# Side-chain replacements in a nanobody against ATP synthase subunit delta

A phenylalanine on a helix stands out among the aliphatic, polar and charged residues of this binding site. It belongs to the target, ATP synthase F1 subunit delta from Gammaproteobacteria, and the binder is a 121-residue nanobody.

Target sequence, possibly a single domain of the protein: VENQSVEKWQNMLAFTSEVTRNEQVGELLSGSIAPDRLAKTYISVCGDEIDEHVQNLIRIMAENGRLSTLPEVLAQFIQLRDTLE

Starting nanobody: QVQLVESGGGLVQAGGSLRLSCAASGFIDSNGIMHWYRQAPGKEREWVAAIVRGIGDTHYADSVKGRFTISRDNAKNTVYLQMNSLKPEDTAVYYCNVVTKDRRRRLVDYWGQGTQVTVSS

Predicted complex (target, then binder):
Amino acid sequence: VENQSVEKWQNMLAFTSEVTRNEQVGELLSGSIAPDRLAKTYISVCGDEIDEHVQNLIRIMAENGRLSTLPEVLAQFIQLRDTLE
Amino acid sequence: QVQLVESGGGLVQAGGSLRLSCAASGFIDSNGIMHWYRQAPGKEREWVAAIVRGIGDTHYADSVKGRFTISRDNAKNTVYLQMNSLKPEDTAVYYCNVVTKDRRRRLVDYWGQGTQVTVSS
């Protein structure tokens, strides 16, 4: 079906996993930074490694205090898409 | 490879001010985060401030809010920390750090060697 789409999502997962596991980013994530500012920071670090869909997901997860679980969510999303094929 | 060189440290009396600089050599992606950390003798390194290069957003530890200001000059690959109303508790070696993408699009960290700030009472 969308082989480039699956590869694109896998690449986004890989990079966001690097970002989430980085100690310096982790310290910001655990601080008292407001969710919208935290999302902007995370999105900025990722740059063009993520698309608008993942940017929106980051905003939602930051608002809910779950941004550190983003790689896990992306992995589950990829698995779900694979089963629908 | 990126090298970070801090400067501007020194001895200052309580209530005084200092401005630290961190100059980067080499490639830094436009979307990186530049940080200041500090470490007092016998204590763990603590985060002080951050600036997001691409959007310019700043973040501060509670212990320095209102007294310290982080800024950057992306054309010179330099980040600054303006430290006002200094207290003896601010005495530490101040380190610059950048988290950025390298040319292989991998996330990497670089650290400077540090600059000593001593605040006398």

Every structure here is predicted, and every binding outcome is computed from those structures rather than measured. Each candidate makes one replacement in the template, meaning the best design so far. Numbering runs sequentially along each chain and follows no antibody scheme.

## D109T

For the D109T variant, predicted affinity for the target rises relative to the starting template. The CDR3 aspartate only grazes target N22 and Q24, whereas threonine forms a hydrogen bond to N22. Binder R106 also gains packing against target E18, while binder W111 leaves target Q24. A neutral hydroxyl probably suits these amides better than a carboxylate does. This candidate becomes the template.

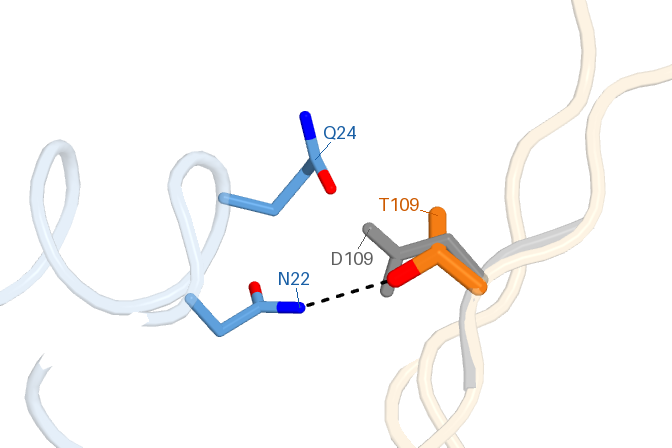
D109T beside target N22 and Q24, with the old side chain gray, the new one orange and target residues blue. These views use one predicted model apiece and draw its polar contacts as dashes; a bond that most other predictions lack is treated as absent in the text.

## I55E

Computed against the template, I55E comes out flat for binding. In CDR2, isoleucine rests against target K40 and S44, and glutamate trades that packing for a salt bridge to K40. Lysine offers both a hydrocarbon stem and a charged tip, and either way of meeting it seems acceptable. The template keeps I55.

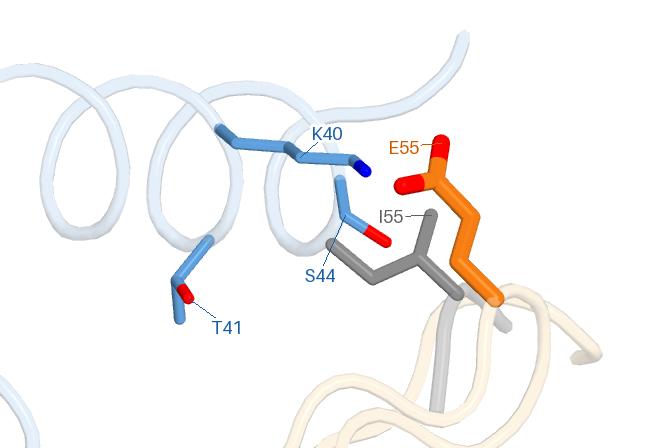
I55E with target K40, T41 and S44.

## V99L

V99L, within CDR3, is predicted to disfavor binding. Valine lies against target N22 and Q24, but leucine keeps only N22. The hydrogen bond from binder Y37 to target E27 and the salt bridge from binder D57 to target K40 also disappear, although binder K101 gains a hydrogen bond to the backbone of target C46. The longer side chain may shift how the nanobody sits, and V99 stays.

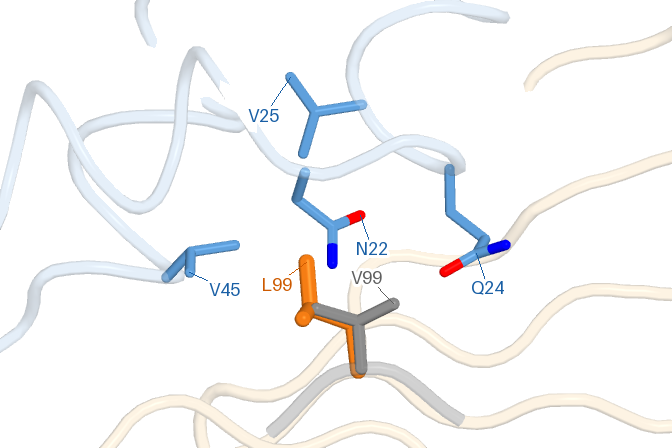
V99L with target N22, Q24, V25 and V45.

## K101L

In the model, the K101L variant engages the target far less strongly than the template does. This CDR3 lysine packs against target F15 and E49 and forms salt bridges with D48 and E49 in a target loop. Leucine retains only the F15 contact. Nearby, binder R106 loses target E18 and binder L107 loses target F15. Hydrophobic contact alone apparently cannot replace a positive charge facing the acidic loop, so K101 remains.

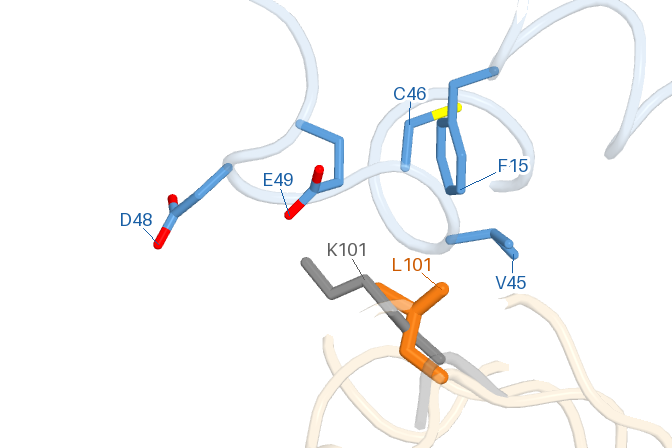
K101L with target F15, V45, C46, D48 and E49.

## L107E

L107E greatly weakens predicted binding. The CDR3 leucine nestles among target F15, E18, V19 and N22, with a backbone hydrogen bond to E18. The glutamate variant cannot be placed reliably on the target, so its contacts are unknown. A likely cause is the cost of putting a negative charge against nonpolar residues and beside another glutamate. The template keeps L107.

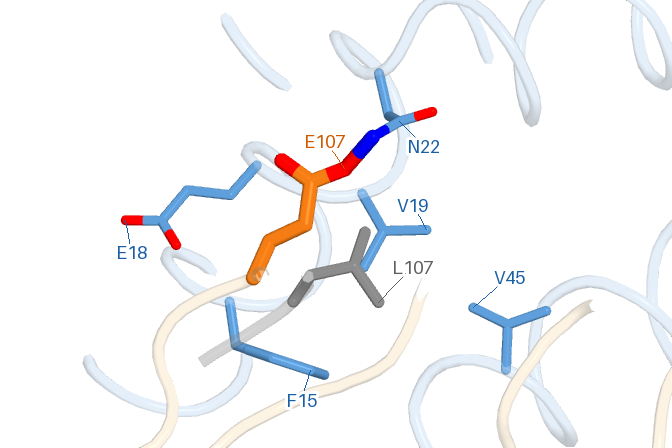
L107E with target F15, E18, V19, N22 and V45.

## H35F

With H35F, modelled affinity rises above that of the template. Histidine at this CDR1 position contacts target Q24, while phenylalanine covers both Q24 and L28. Binder W111 regains target Q24, though binder R106 loses its packing and salt bridge with target E18. The larger, nonpolar ring plausibly makes a better partner for the target's leucine. H35F joins D109T in the template.

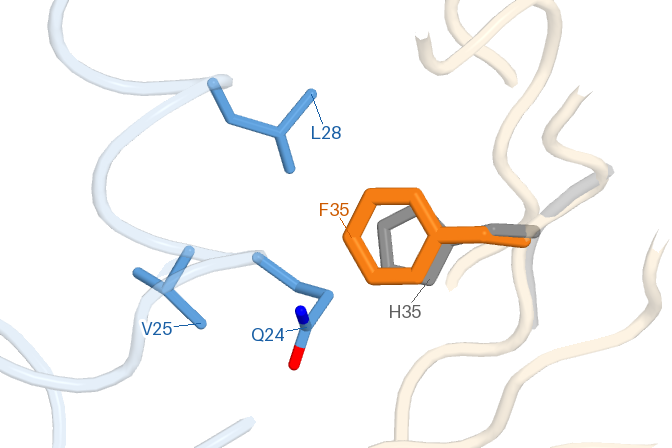
H35F with target Q24, V25 and L28.

## G54H

The computed comparison of G54H with the template is flat for binding. Glycine in CDR2 only brushes target S44, and histidine does no more. The salt bridge from binder R106 to target E18 returns without evident benefit. There seems to be room for a ring at position 54 but little for it to hold, and G54 stays.

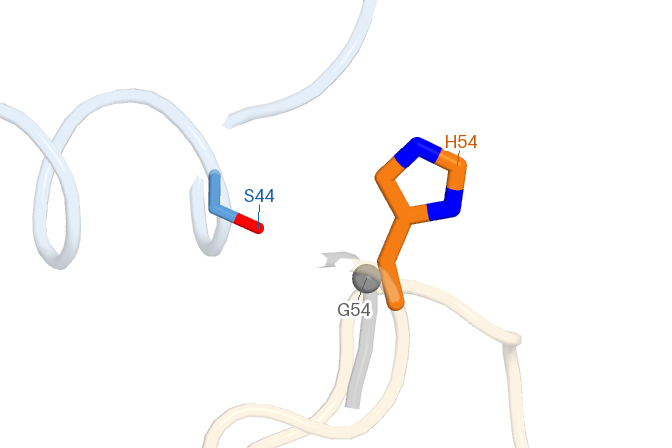
G54H beside target S44.

## L107F

L107F, within CDR3, has a neutral influence on predicted binding. Phenylalanine keeps the leucine's contacts with target E18, V19 and N22, including the backbone hydrogen bond, and also reaches target F15, V25 and V45. Meanwhile, binder V99 loses target N22, and binder R105 loses its salt bridge to target D48. These losses may offset the wider hydrophobic contact. L107 remains in the template.

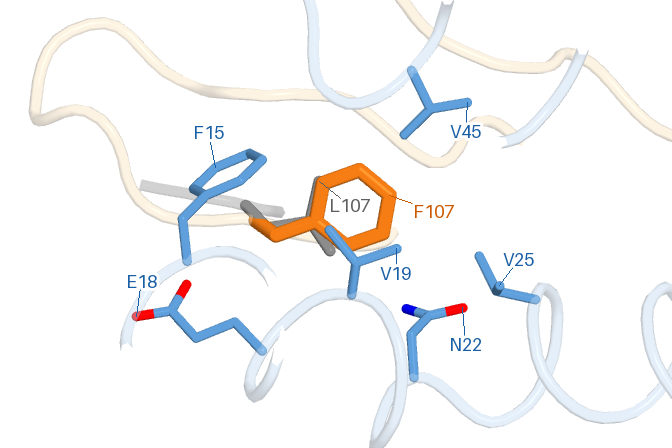
L107F with target F15, E18, V19, N22, V25 and V45.

## I55T

The I55T variant is expected to engage the target about as strongly as the template does. The smaller threonine gives up packing against target K40 and S44 and merely skims S44, while binder R106 recovers its salt bridge to target E18. Together with I55E, this suggests that the isoleucine's packing contributes little. The replacement is not carried forward.

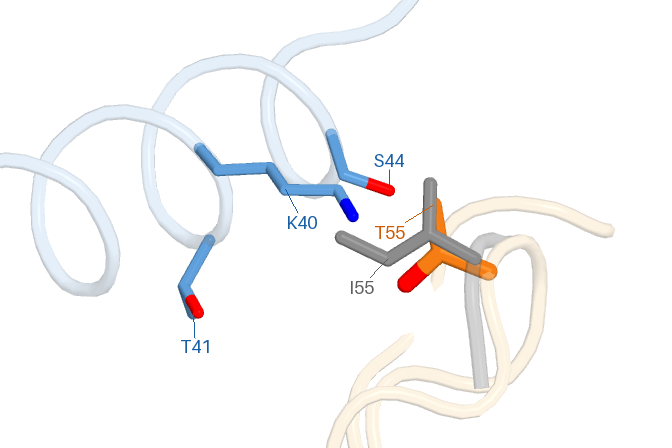
I55T with target K40, T41 and S44.

## R106G

R106G weakens modelled binding. In this template the CDR3 arginine makes only glancing contact with target E18, and glycine is similarly marginal to target F15 and E18. The clearer change is next door, where binder R105 loses its salt bridges to target D48 and E49 and its packing against E49. Glycine may loosen the loop, and it also removes a positive charge near an acidic surface. R106 stays.

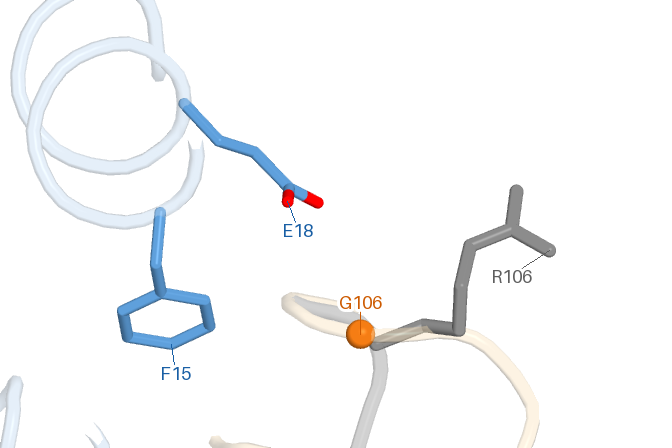
R106G with target F15 and E18.

## I33R

For the I33R variant, predicted affinity falls far below that of the template. Binder I33, in CDR1, sits against target V45 in a compact nonpolar pairing. With arginine, the prediction yields no trustworthy arrangement of the complex from which to read contacts. A long, charged side chain probably fits poorly against this hydrophobic spot. The template keeps its isoleucine.

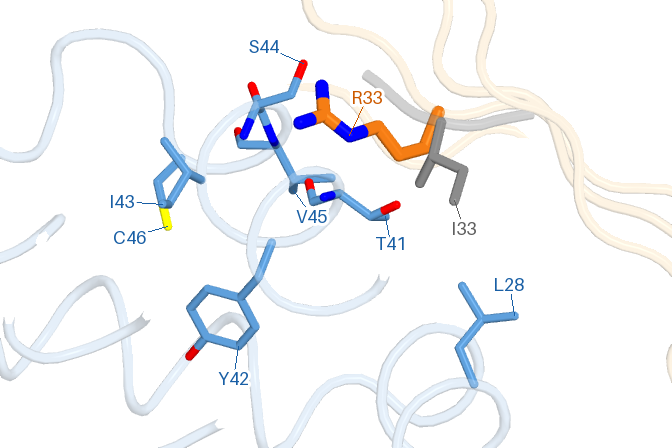
I33R laid onto the template's pose, with target residues including L28, T41, Y42 and V45.

## N97V

Computed against the template, N97V is positive for binding. Asparagine at the base of CDR3 packs against target Q24, which valine hardly reaches. Binder W111 also loses Q24, while binder R106 regains its salt bridge to target E18. That bridge also returns in candidates with level outcomes, so the contacts do not explain the gain. N97V joins H35F and D109T in the template.

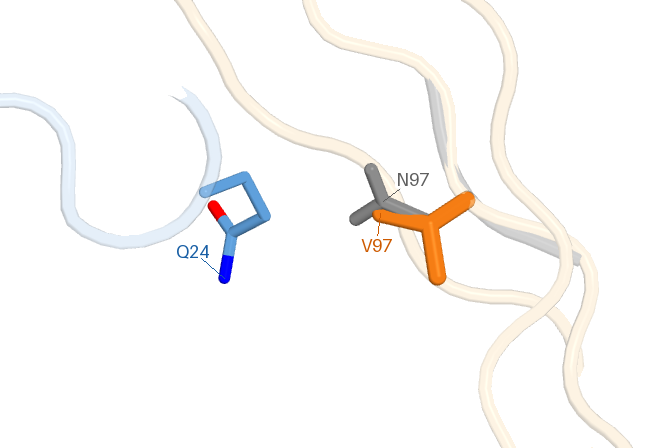
N97V beside target Q24.

## R53T

R53T, within CDR2, is predicted to have a neutral influence on binding. Neither arginine nor threonine makes lasting contact with the target, and no contacts change elsewhere. The side chain appears to lie outside the working interface, where its size and charge matter little. R53 stays.

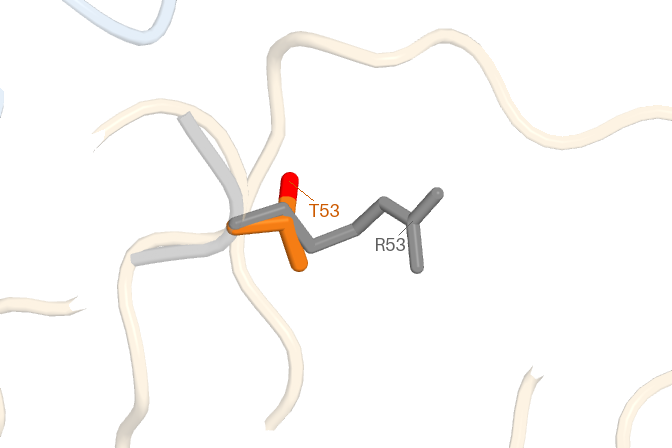
R53T, with no target residue close enough to be drawn.

## I33Y

The modelled I33Y variant engages the target far less strongly than the template does. Isoleucine contacts only target V45, whereas tyrosine touches target V25, L28, T41 and V45. Binder Y37 gains packing against target E27, and binder H59 loses a hydrogen bond to target R37. The added contacts may reflect crowding: taken with I33R, the result suggests a space too tight or too nonpolar for a large side chain with a polar end. Binder I33 remains.

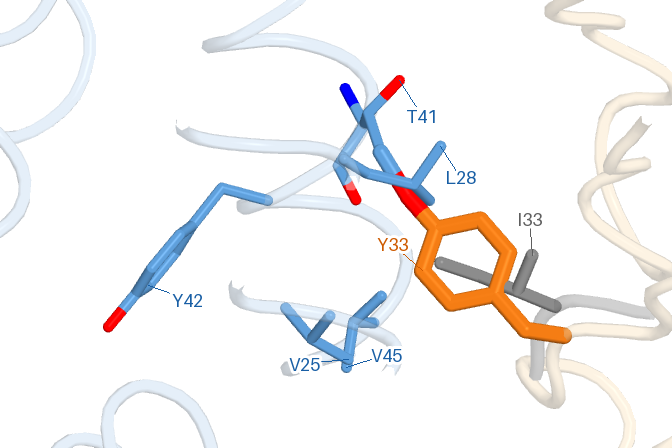
I33Y with target V25, L28, T41, Y42 and V45.

## R106P

R106P weakens predicted binding. In the current template, arginine both packs against target E18 and forms a salt bridge with it. Proline has no stable target contact, and neighboring binder L107 loses its packing against target E18 and N22. New contacts from binder N31, D57 and D62, to target S44, K40 and S32 respectively, do not make up the difference. As with glycine, lost charge and altered backbone behavior could both contribute. The template keeps R106.

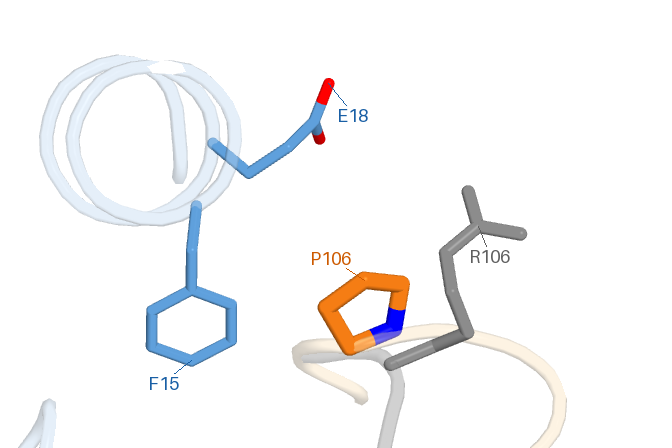
R106P with target F15 and E18.

## T109S

For the T109S variant, computed affinity stays level with the template. Threonine here forms hydrogen bonds to target N22 and Q24, and serine preserves both. Binder H59 and W111 gain packing against target L28 and Q24, respectively. The shared hydroxyl appears to be the useful feature, with the methyl group dispensable. T109 stays.

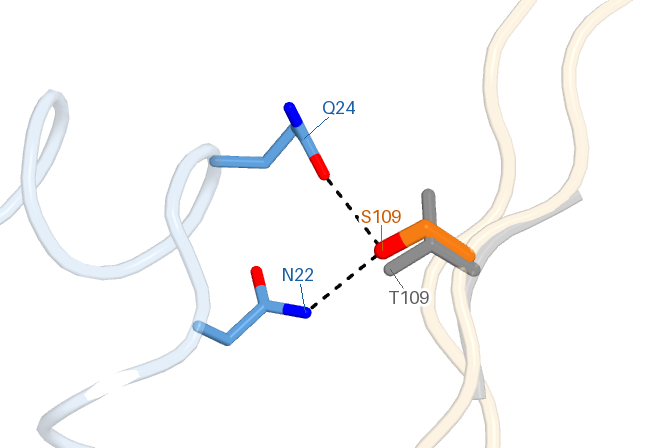
T109S with target N22 and Q24.

## R106K

Set against the template, R106K gives a flat result for predicted binding. Lysine loses the arginine's packing against target E18 but keeps the salt bridge. Alongside the glycine and proline candidates, this suggests that either long, basic residue supplies a suitable charge while preserving the shape of the loop. R106 remains.

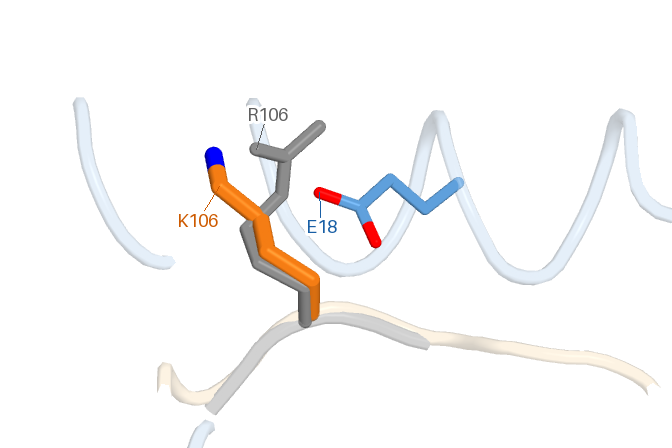
R106K beside target E18.

## G54E

G54E, within CDR2, has a neutral influence on modelled binding. Glutamate, like glycine, scarcely meets target S44, although binder N31 gains a hydrogen bond to the backbone of that serine. As with histidine, the added side chain seems to find no real partner. The template keeps G54.

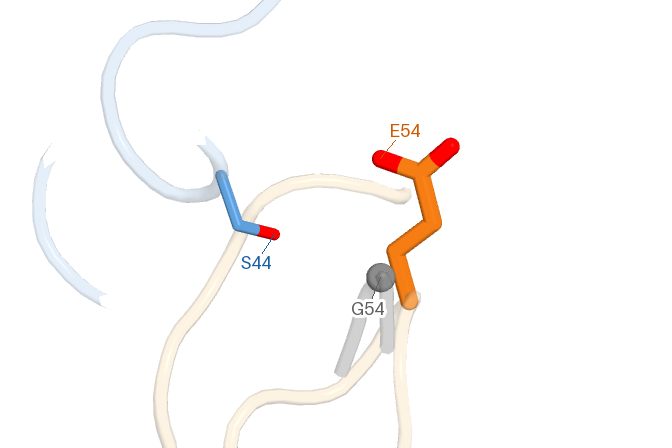
G54E beside target S44.

## The design with H35F, N97V and D109T

The best design overall carries H35F, N97V and D109T. Its predicted binding is far better than that of the starting nanobody, and its interface is modelled with confidence.

Final sequence: QVQLVESGGGLVQAGGSLRLSCAASGFIDSNGIMFWYRQAPGKEREWVAAIVRGIGDTHYADSVKGRFTISRDNAKNTVYLQMNSLKPEDTAVYYCVVVTKDRRRRLVTYWGQGTQVTVSS

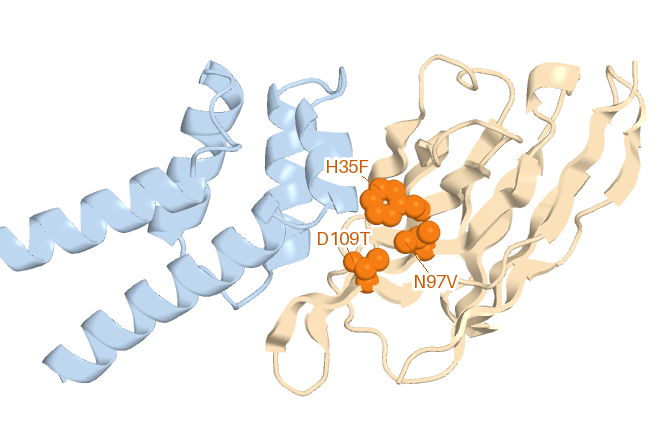
The whole final complex, with the target pale blue, the binder pale orange and the side chains of H35F, N97V and D109T as orange spheres.

## What this target wants from a binder

The predictions favor a basic CDR3 facing the target's acidic residues. Binder K101 pairs with target D48 and E49, binder R105 joins it at E49, and arginine or lysine at binder position 106 meets target E18. Beside these charges, binder position 107 calls for a hydrophobic side chain, leucine or phenylalanine, against target F15 and V19.

Elsewhere on the binder, they favor a compact isoleucine at 33 against target V45, phenylalanine at 35 over target Q24 and L28, and both valine at 99 and a small hydroxyl side chain at 109 beside target N22 and Q24. Valine is also preferred to asparagine at 97, for reasons the contacts leave open. Binder positions 53, 54 and 55 tolerate the replacements tried but gain nothing from them.

The predictions argue against removing the binder's charge at 101, placing an acid at 107, using glycine or proline at 106, and enlarging the side chains at 33 or 99, even when a larger residue touches more of the target.